A tryptophan lies on an exposed sheet of the iron-sulfur cluster assembly protein CyaY from Azotobacter vinelandii, and an antibody Fv is modeled against the surface around it. The structures and effects on binding described here are computed, so treat them as plausible estimates rather than measurements.

Target: MSLTEARFHELIDDLQQNVEDVFEDSDLDVDLENSAGVLSVRFENGSQLILSRQEPLRQLWLAARSGGFHFDYDEAGGRWICDASGDSLGELLARVTLEQIGEELEFPEL

Starting Fv: VH: QVTLVESGGGVVQPGRSLRLSCAFSGFSLSTSGMGVGWIRQAPGKGLEWVAHIYWEDDKYYNPALKSRFTISRDNSKNTLYLQMNSLRAEDTAVYFCARIYWGSDFLFDYWGQGTTVTVSS VL: DIQMTQSPSFLSASVGDRVSITCKASQDIKRYVAWYQQKPGKAPKLLIYYASYLQSGVPDRFSGSGSGTDFTLTISSLQPEDFATYYCQQYYSYPWTFGQGTKLEIK

Computed backbone of the complex, before any changes:
């Protein structure tokens, strides 16, 4: 079943809150900005992650140092899955955070 | 206004080297989600990706060119470079500089006019 | 390397026509296709990315569709300024590769 518009935005709001909570609960000094459907995470070293909702395809897009990643929501698994690699959003966020700032963070099932 | 201006093209003999420059404005390569790259077009032919560099200096090359071509940048001058060594006749092309932008899914959204490199004996 | 094959290589049409250009990838590239327009003597211009997203500033008569291996660029009502060569590009894996181009002439 494809996601309804309302369900899609609910899922994106939930994932963005979870990501914000991970960074806010960390010891890291990060600047979090959530505006116009885009969550920006700016690290102390100037590096950044950008999470944007892409309503036409019901996707989440992640811009990271290593490039752009596109996620579909897997209703059965309750996670966002990268269309190219099959990685979950949580796995990829942990990887790119480690790559960009050298910190190991744990993300919930995303 | 985003602009990119290439320079350094010219006529050279096979086996020689040439360095291309791309001066850009309206954005900074130090900004997250930005990149700049080189695409070339041989006379009467299609487009060929050469190389690009992202804001944290991650570099990607066409493997057919990687042994002879080096991409680099100078952020203080907003300038991208392409060092081309051991030039061959098949390297004859117009070389375009183009911006990569995360908002356009990391594709080339603004292009310069190009600079012409001719390799002939 | 992933090959991108465009068809037709050459297309002639009248103002107001609906035209379509196709691009076939040598393997599944999901939706990782872009379309560019290039006018003679000019640099290419990005039209479409991720198979169907319209780049900012591009007229909405341009549209893209497809996934997997088969992709289409459509111009719904051809205008005189649409005379150009069109290229598809895959960005699913390195090296990034372009189709050979489709030259569109307006009668």
């Amino acid at each position: 079943m494809s996601l309804t518009e309302a369900r899609f935005h609910e899922l994106i709001d939930d994932l963005q809150q979870n990501v914000e909570d991970v960074f806010e609960d960390s010891d890291l000094d990060v600047d979090l900005e959530n505006s116009a459907g885009v969550l920006s995470v700016r690290f102390e070293n100037g590096s950044q992650l950008i999470l944007s909702r892409q309503e036409p395809l019901r996707q989440l897009w992640l811009a990271a140092r290593s490039g752009g990643f596109h996620f579909d929501y897997d209703e059965a698994g309750g996670r966002w899955i990268c269309d190219a690699s099959g990685d979950s959003l949580g796995e990829l966020l942990a990887r790119v955070t480690l790559e960009q700032i050298g910190e190991e963070l744990e993300f919930p099932e995303l | 206004q985003v602009t990119l201006v290439e320079s350094g093209g010219g006529v050279v003999q096979p086996g020689r080297s040439l360095r291309l420059s791309c001066a850009f404005s309206g954005f900074s390569l130090s900004t997250s989600g930005m990149g700049v790259g080189w695409i070339r077009q041989a006379p009467g032919k299609g487009l060929e990706w050469v190389a690009h560099i992202y804001w944290e200096d991650d570099k990607y090359y066409n493997p057919a060119l990687k042994s002879r071509f080096t991409i680099s940048r100078d952020n203080s001058k907003n300038t991208l470079y392409l060092q081309m060594n051991s030039l061959r006749a098949e390297d004859t092309a117009v070389y375009f500089c183009a911006r990569i932008y995360w908002g356009s899914d990391f594709l080339f959204d603004y292009w310069g006019q190009g600079t012409t490199v001719t390799v002939s004996s | 390397d992933i090959q991108m094959t465009q068809s037709p290589s050459f297309l002639s049409a009248s103002v107001g026509d609906r035209v379509s250009i196709t691009c076939k990838a040598s393997q599944d590239i999901k939706r990782y296709v872009a379309w560019y327009q290039q006018k003679p003597g000019k640099a290419p211009k990005l039209l479409i990315y991720y198979a169907s997203y319209l780049q900012s500033g591009v007229p909405d008569r341009f549209s893209g569709s497809g996934s997997g291996t088969d992709f289409t660029l459509t111009i719904s009502s051809l205008q005189p300024e649409d005379f150009a060569t069109y290229y598809c590009q895959q960005y699913y894996s390195y090296p990034w590769t372009f189709g050979q181009g489709t030259k569109l002439e307006i009668k």

Binder residues carry HC (heavy chain) or LC (light chain), and unprefixed residues belong to the target. Numbering runs sequentially along each chain.

At the start, LC Y49, LC Y50, LC Y53 and HC D105 surround that tryptophan, W61. HC W102 covers I50 and A63, while HC E56 and HC D58 form salt bridges with R65. Each trial modifies the template, meaning the best design so far.

Trial 1 makes HC G103->S and HC S104->N, and the model suggests that affinity ends up slightly lower. Neither CDR-H3 position touches the target steadily, before or after, so contacts do not explain the dip. The template stays.

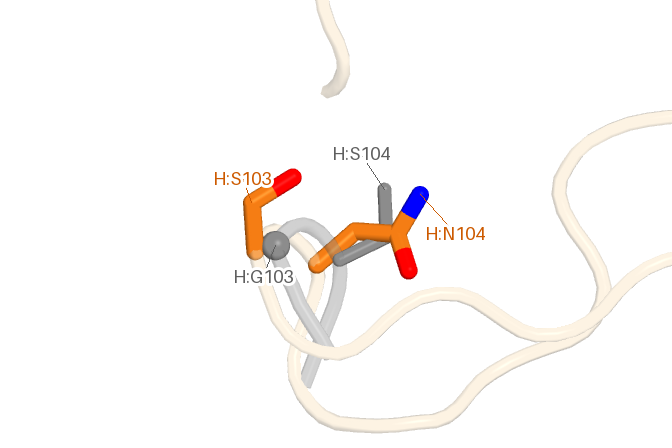
HC G103->S and HC S104->N, with old side chains gray and new ones orange; target residues, otherwise blue, are too distant to draw. Throughout, dashed lines are the polar contacts of just the one model drawn; some don't hold up in repeat predictions, and the text doesn't count them.

Trial 2 combines HC W55->N, HC E56->N, HC D58->Y and LC Y50->S, and modeling suggests a large loss of affinity. The substitutions remove both acids paired with R65 and the ring lying against A64 and R65. They also remove a tyrosine that touches L57, W61 and H70 and hydrogen-bonds to Q59 and D83. The variant cannot be placed reliably, so its contacts are unknown and no single loss can be blamed. It is discarded.

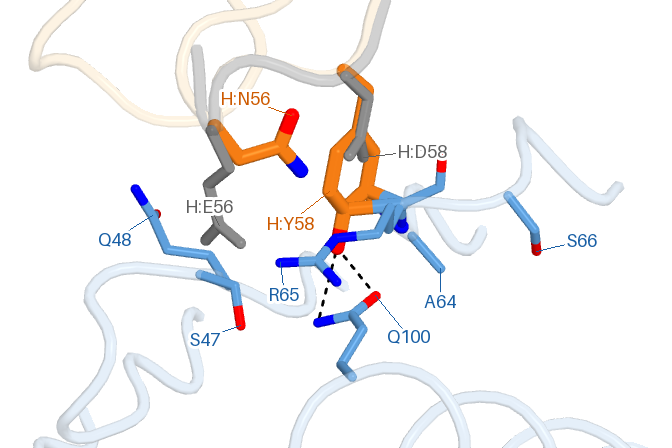
HC D58->Y and HC E56->N near S47, A64 and R65, with the old binder laid onto the new pose.

Trial 3 tries HC W55->Y, HC E56->Q and LC Y50->H, and the predicted binding outlook is strongly negative. Again no trustworthy pose emerges, although both rings remain aromatic and HC D58 survives. Exact shape or charge probably matters at one or more of these positions. The template is unchanged.

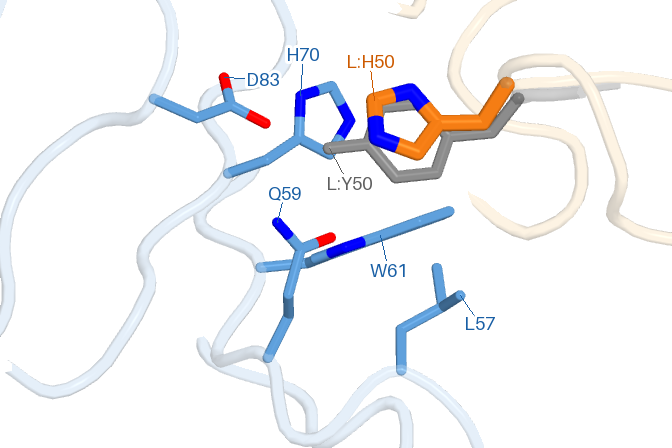
LC Y50->H among L57, Q59, W61, H70 and D83.

In trial 4, HC S32->E, HC M34->V and HC S104->N are together predicted to be slightly detrimental to binding. The glutamate keeps the serine's contact with Q48 and adds a salt bridge to R42, but HC E56 loses its hydrogen bond to S47. The other two positions make no steady contact. An exposed charge pair may barely repay the cost of shedding water. The set is dropped.

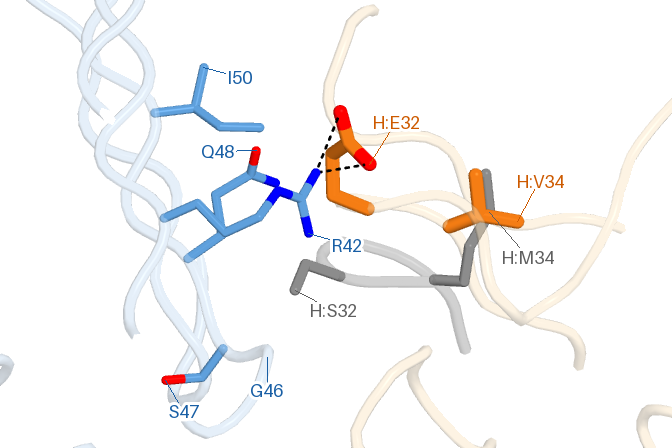
HC S32->E and HC M34->V near R42, S47, Q48 and I50.

Trial 5 brings HC G33->A, HC M34->V, HC G103->S, HC S104->N and LC Y94->T, and the computed verdict is improved binding. Only the alanine reaches the target, grazing Q48 and I50 where glycine had no steady contact. Its neighbor HC S32 trades packing against Q48 for contact with S47 and a hydrogen bond to the Q48 backbone. Meanwhile HC W55 leaves A64, and HC E56 loses its bond to S47. The added methyl may reseat CDR-H1, though no substitution is isolated. All five enter the template.

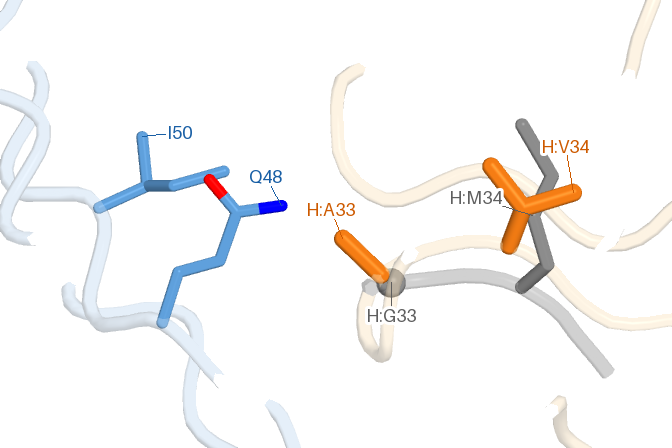
HC G33->A and HC M34->V beside Q48 and I50.

With trial 6's HC Y101->T, HC S103->Q and LC S93->Y, the binder is expected to hold the target about as firmly. Old and new side chains alike lack steady target contacts, which may explain the tolerance. None is kept.

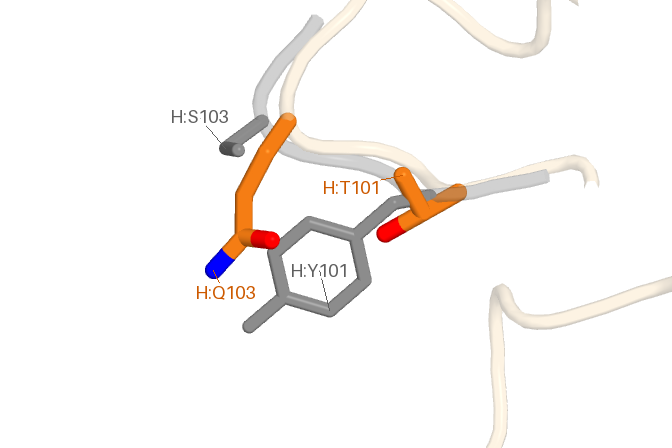
HC Y101->T and HC S103->Q, with no target residue near enough to draw.

Trial 7 pairs HC Y101->T with the reversion LC T94->Y, and the model suggests that affinity stays about where it was. Neither position engages the target in either form, hinting that LC T94 contributed little in trial 5. The template stands.

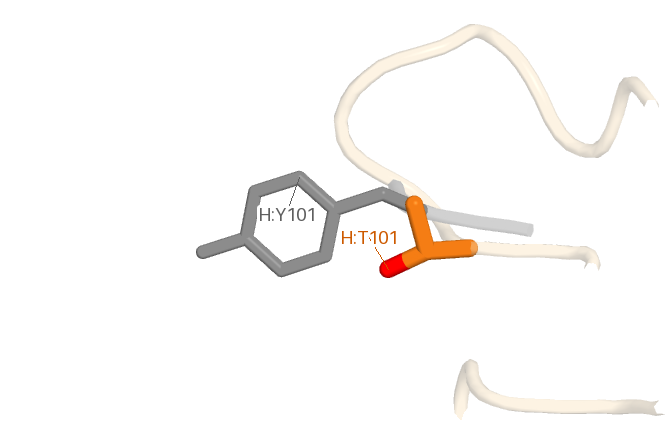
HC Y101->T, with no target residue in drawing range.

Trial 8 makes HC E56->D and LC T94->Y, and modeling suggests that the binder loses affinity. Aspartate preserves the salt bridge to R65 and also rests against it, while LC position 94 still makes no steady contact. Because the reversion seemed harmless in trial 7, the shorter acid is the likelier cause, though the contacts do not show why. Both are set aside.

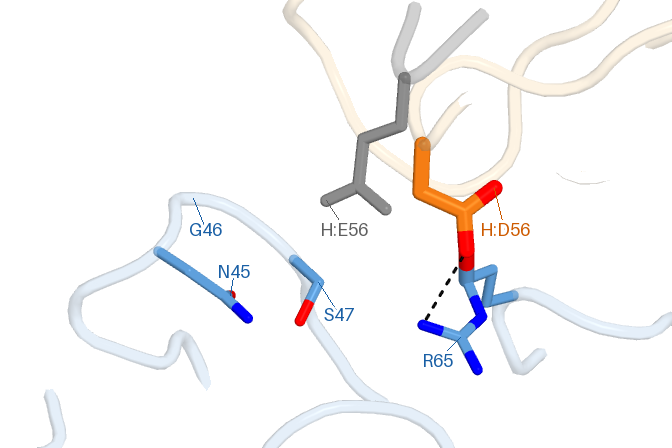
HC E56->D near N45, G46, S47 and R65.

For trial 9, HC T31->D with HC H52->L, the predicted binding outlook is positive. Threonine only brushed R42 and Q48, whereas aspartate, a good acceptor, hydrogen-bonds to Q48. HC position 52 has no steady target contact as either residue, but leucine could help indirectly through packing within the antibody. Either substitution may be responsible, and both join the template.

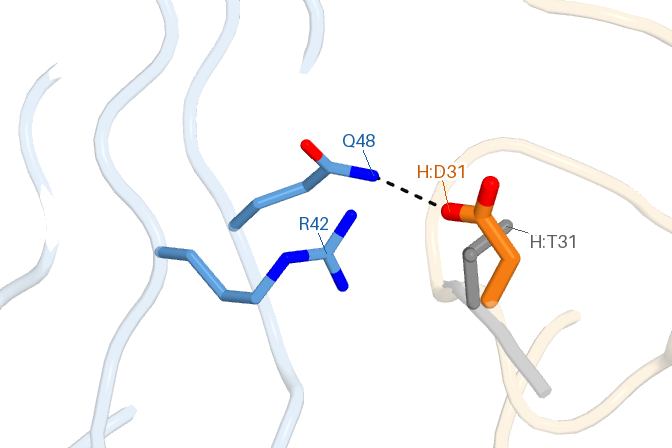
HC T31->D beside R42 and Q48.

In trial 10, HC A33->V and HC Y101->T are predicted to be roughly neutral for binding. Valine turns alanine's glancing contacts into packing against I50, and HC position 101 remains out of contact. The hydrophobic match looks sensible but brings no clear gain here, so the template stays.

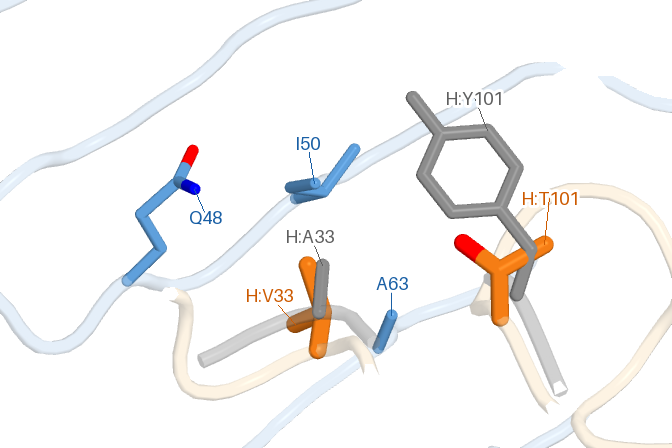
HC A33->V and HC Y101->T with Q48, I50 and A63.

Trial 11 combines HC D31->T, HC A33->V and LC Y53->F, and the computed verdict is slightly improved binding. The restored threonine gives up the hydrogen bond to Q48, and valine again settles against I50. Phenylalanine keeps the tyrosine's contacts with Q54, L57 and W61 but loses P56. More nonpolar packing may account for the small gain, and the aspartate from trial 9 appears dispensable. This becomes the template.

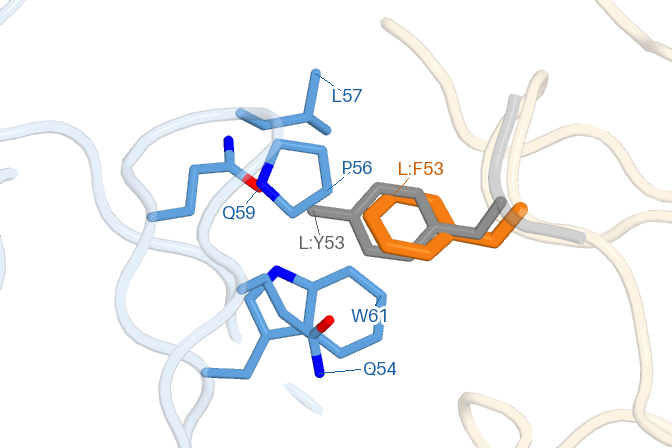
LC Y53->F among Q54, P56, L57, Q59 and W61.

With trial 12's HC V33->T, the binder is expected to grip the target about as firmly as before. Threonine, similar in shape but more polar, only skims Q48 and I50. New contacts of HC W55 with N45 and LC F53 with P56 may offset the looser packing. The template keeps valine.

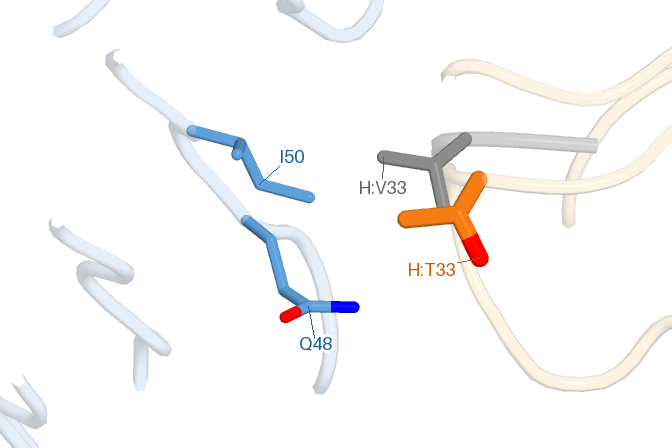
HC V33->T beside Q48 and I50.

Trial 13 makes HC Y54->E and LC F53->Y, and the model suggests that affinity is little changed. HC Y54 hydrogen-bonded to the A64 backbone and lay against R65; glutamate hardly reaches R65 despite its opposite charge. The LC tyrosine regains P56. Elsewhere, HC S32 lets go of S47 and Q48, and LC Y32 stops packing against D83. New hydrogen bonds from the HC T31 backbone to R42 and Q48 perhaps compensate. Neither substitution is adopted.

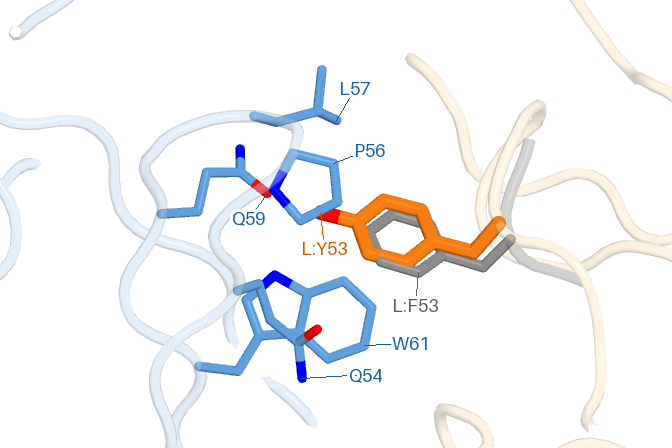
LC F53->Y among Q54, P56, L57, Q59 and W61.

Trial 14 tries HC Y101->T, HC S103->Q and LC F53->Y, and modeling suggests that the binder roughly retains its affinity. The HC positions still lack steady contacts, and tyrosine adds P56 to the ring's existing partners. Its hydroxyl seems to matter little, and the template stands.

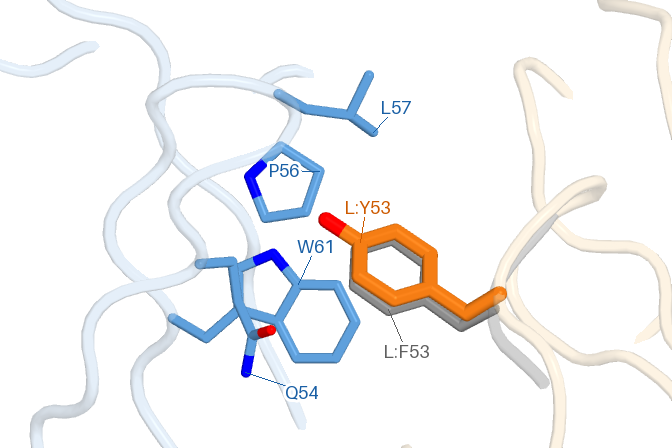
LC F53->Y with Q54, P56, L57 and W61.

The best design is therefore the template from trial 11, predicted to bind far better than the start. It carries HC G33->V, HC M34->V, HC H52->L, HC G103->S, HC S104->N, LC Y53->F and LC Y94->T.

Final Fv: VH: QVTLVESGGGVVQPGRSLRLSCAFSGFSLSTSVVGVGWIRQAPGKGLEWVALIYWEDDKYYNPALKSRFTISRDNSKNTLYLQMNSLRAEDTAVYFCARIYWSNDFLFDYWGQGTTVTVSS VL: DIQMTQSPSFLSASVGDRVSITCKASQDIKRYVAWYQQKPGKAPKLLIYYASFLQSGVPDRFSGSGSGTDFTLTISSLQPEDFATYYCQQYYSTPWTFGQGTKLEIK

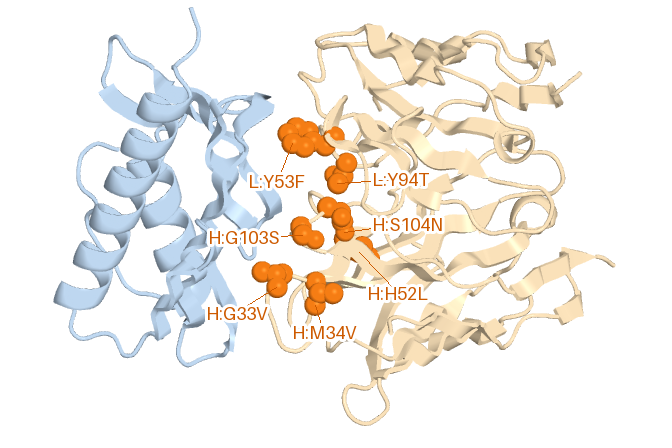
The final complex, with the target pale blue, the binder pale orange and side chains that differ from the start as orange spheres.

The predictions favor a binder that surrounds W61 and L57 with aromatic rings: LC Y49, LC Y50, and phenylalanine or tyrosine at LC position 53. LC Y50, LC Y32 and HC D105 supply hydrogen bonds to the polar patch of Q59, H70 and D83. HC W102 and HC F106 cover the surface around I50 and A63, though neither is varied here.

In CDR-H1, the favored designs have serine at HC position 32 and a small side chain (alanine, valine or threonine) facing I50 from HC position 33. Around R65 they keep the ring of HC W55, the charge of HC D58 and glutamate rather than aspartate at HC position 56, even though that glutamate is not among the final contacts. Above all, the predictions argue against replacing HC W55, HC E56 and LC Y50 together, even conservatively, and against assuming that an extra salt bridge means a better design.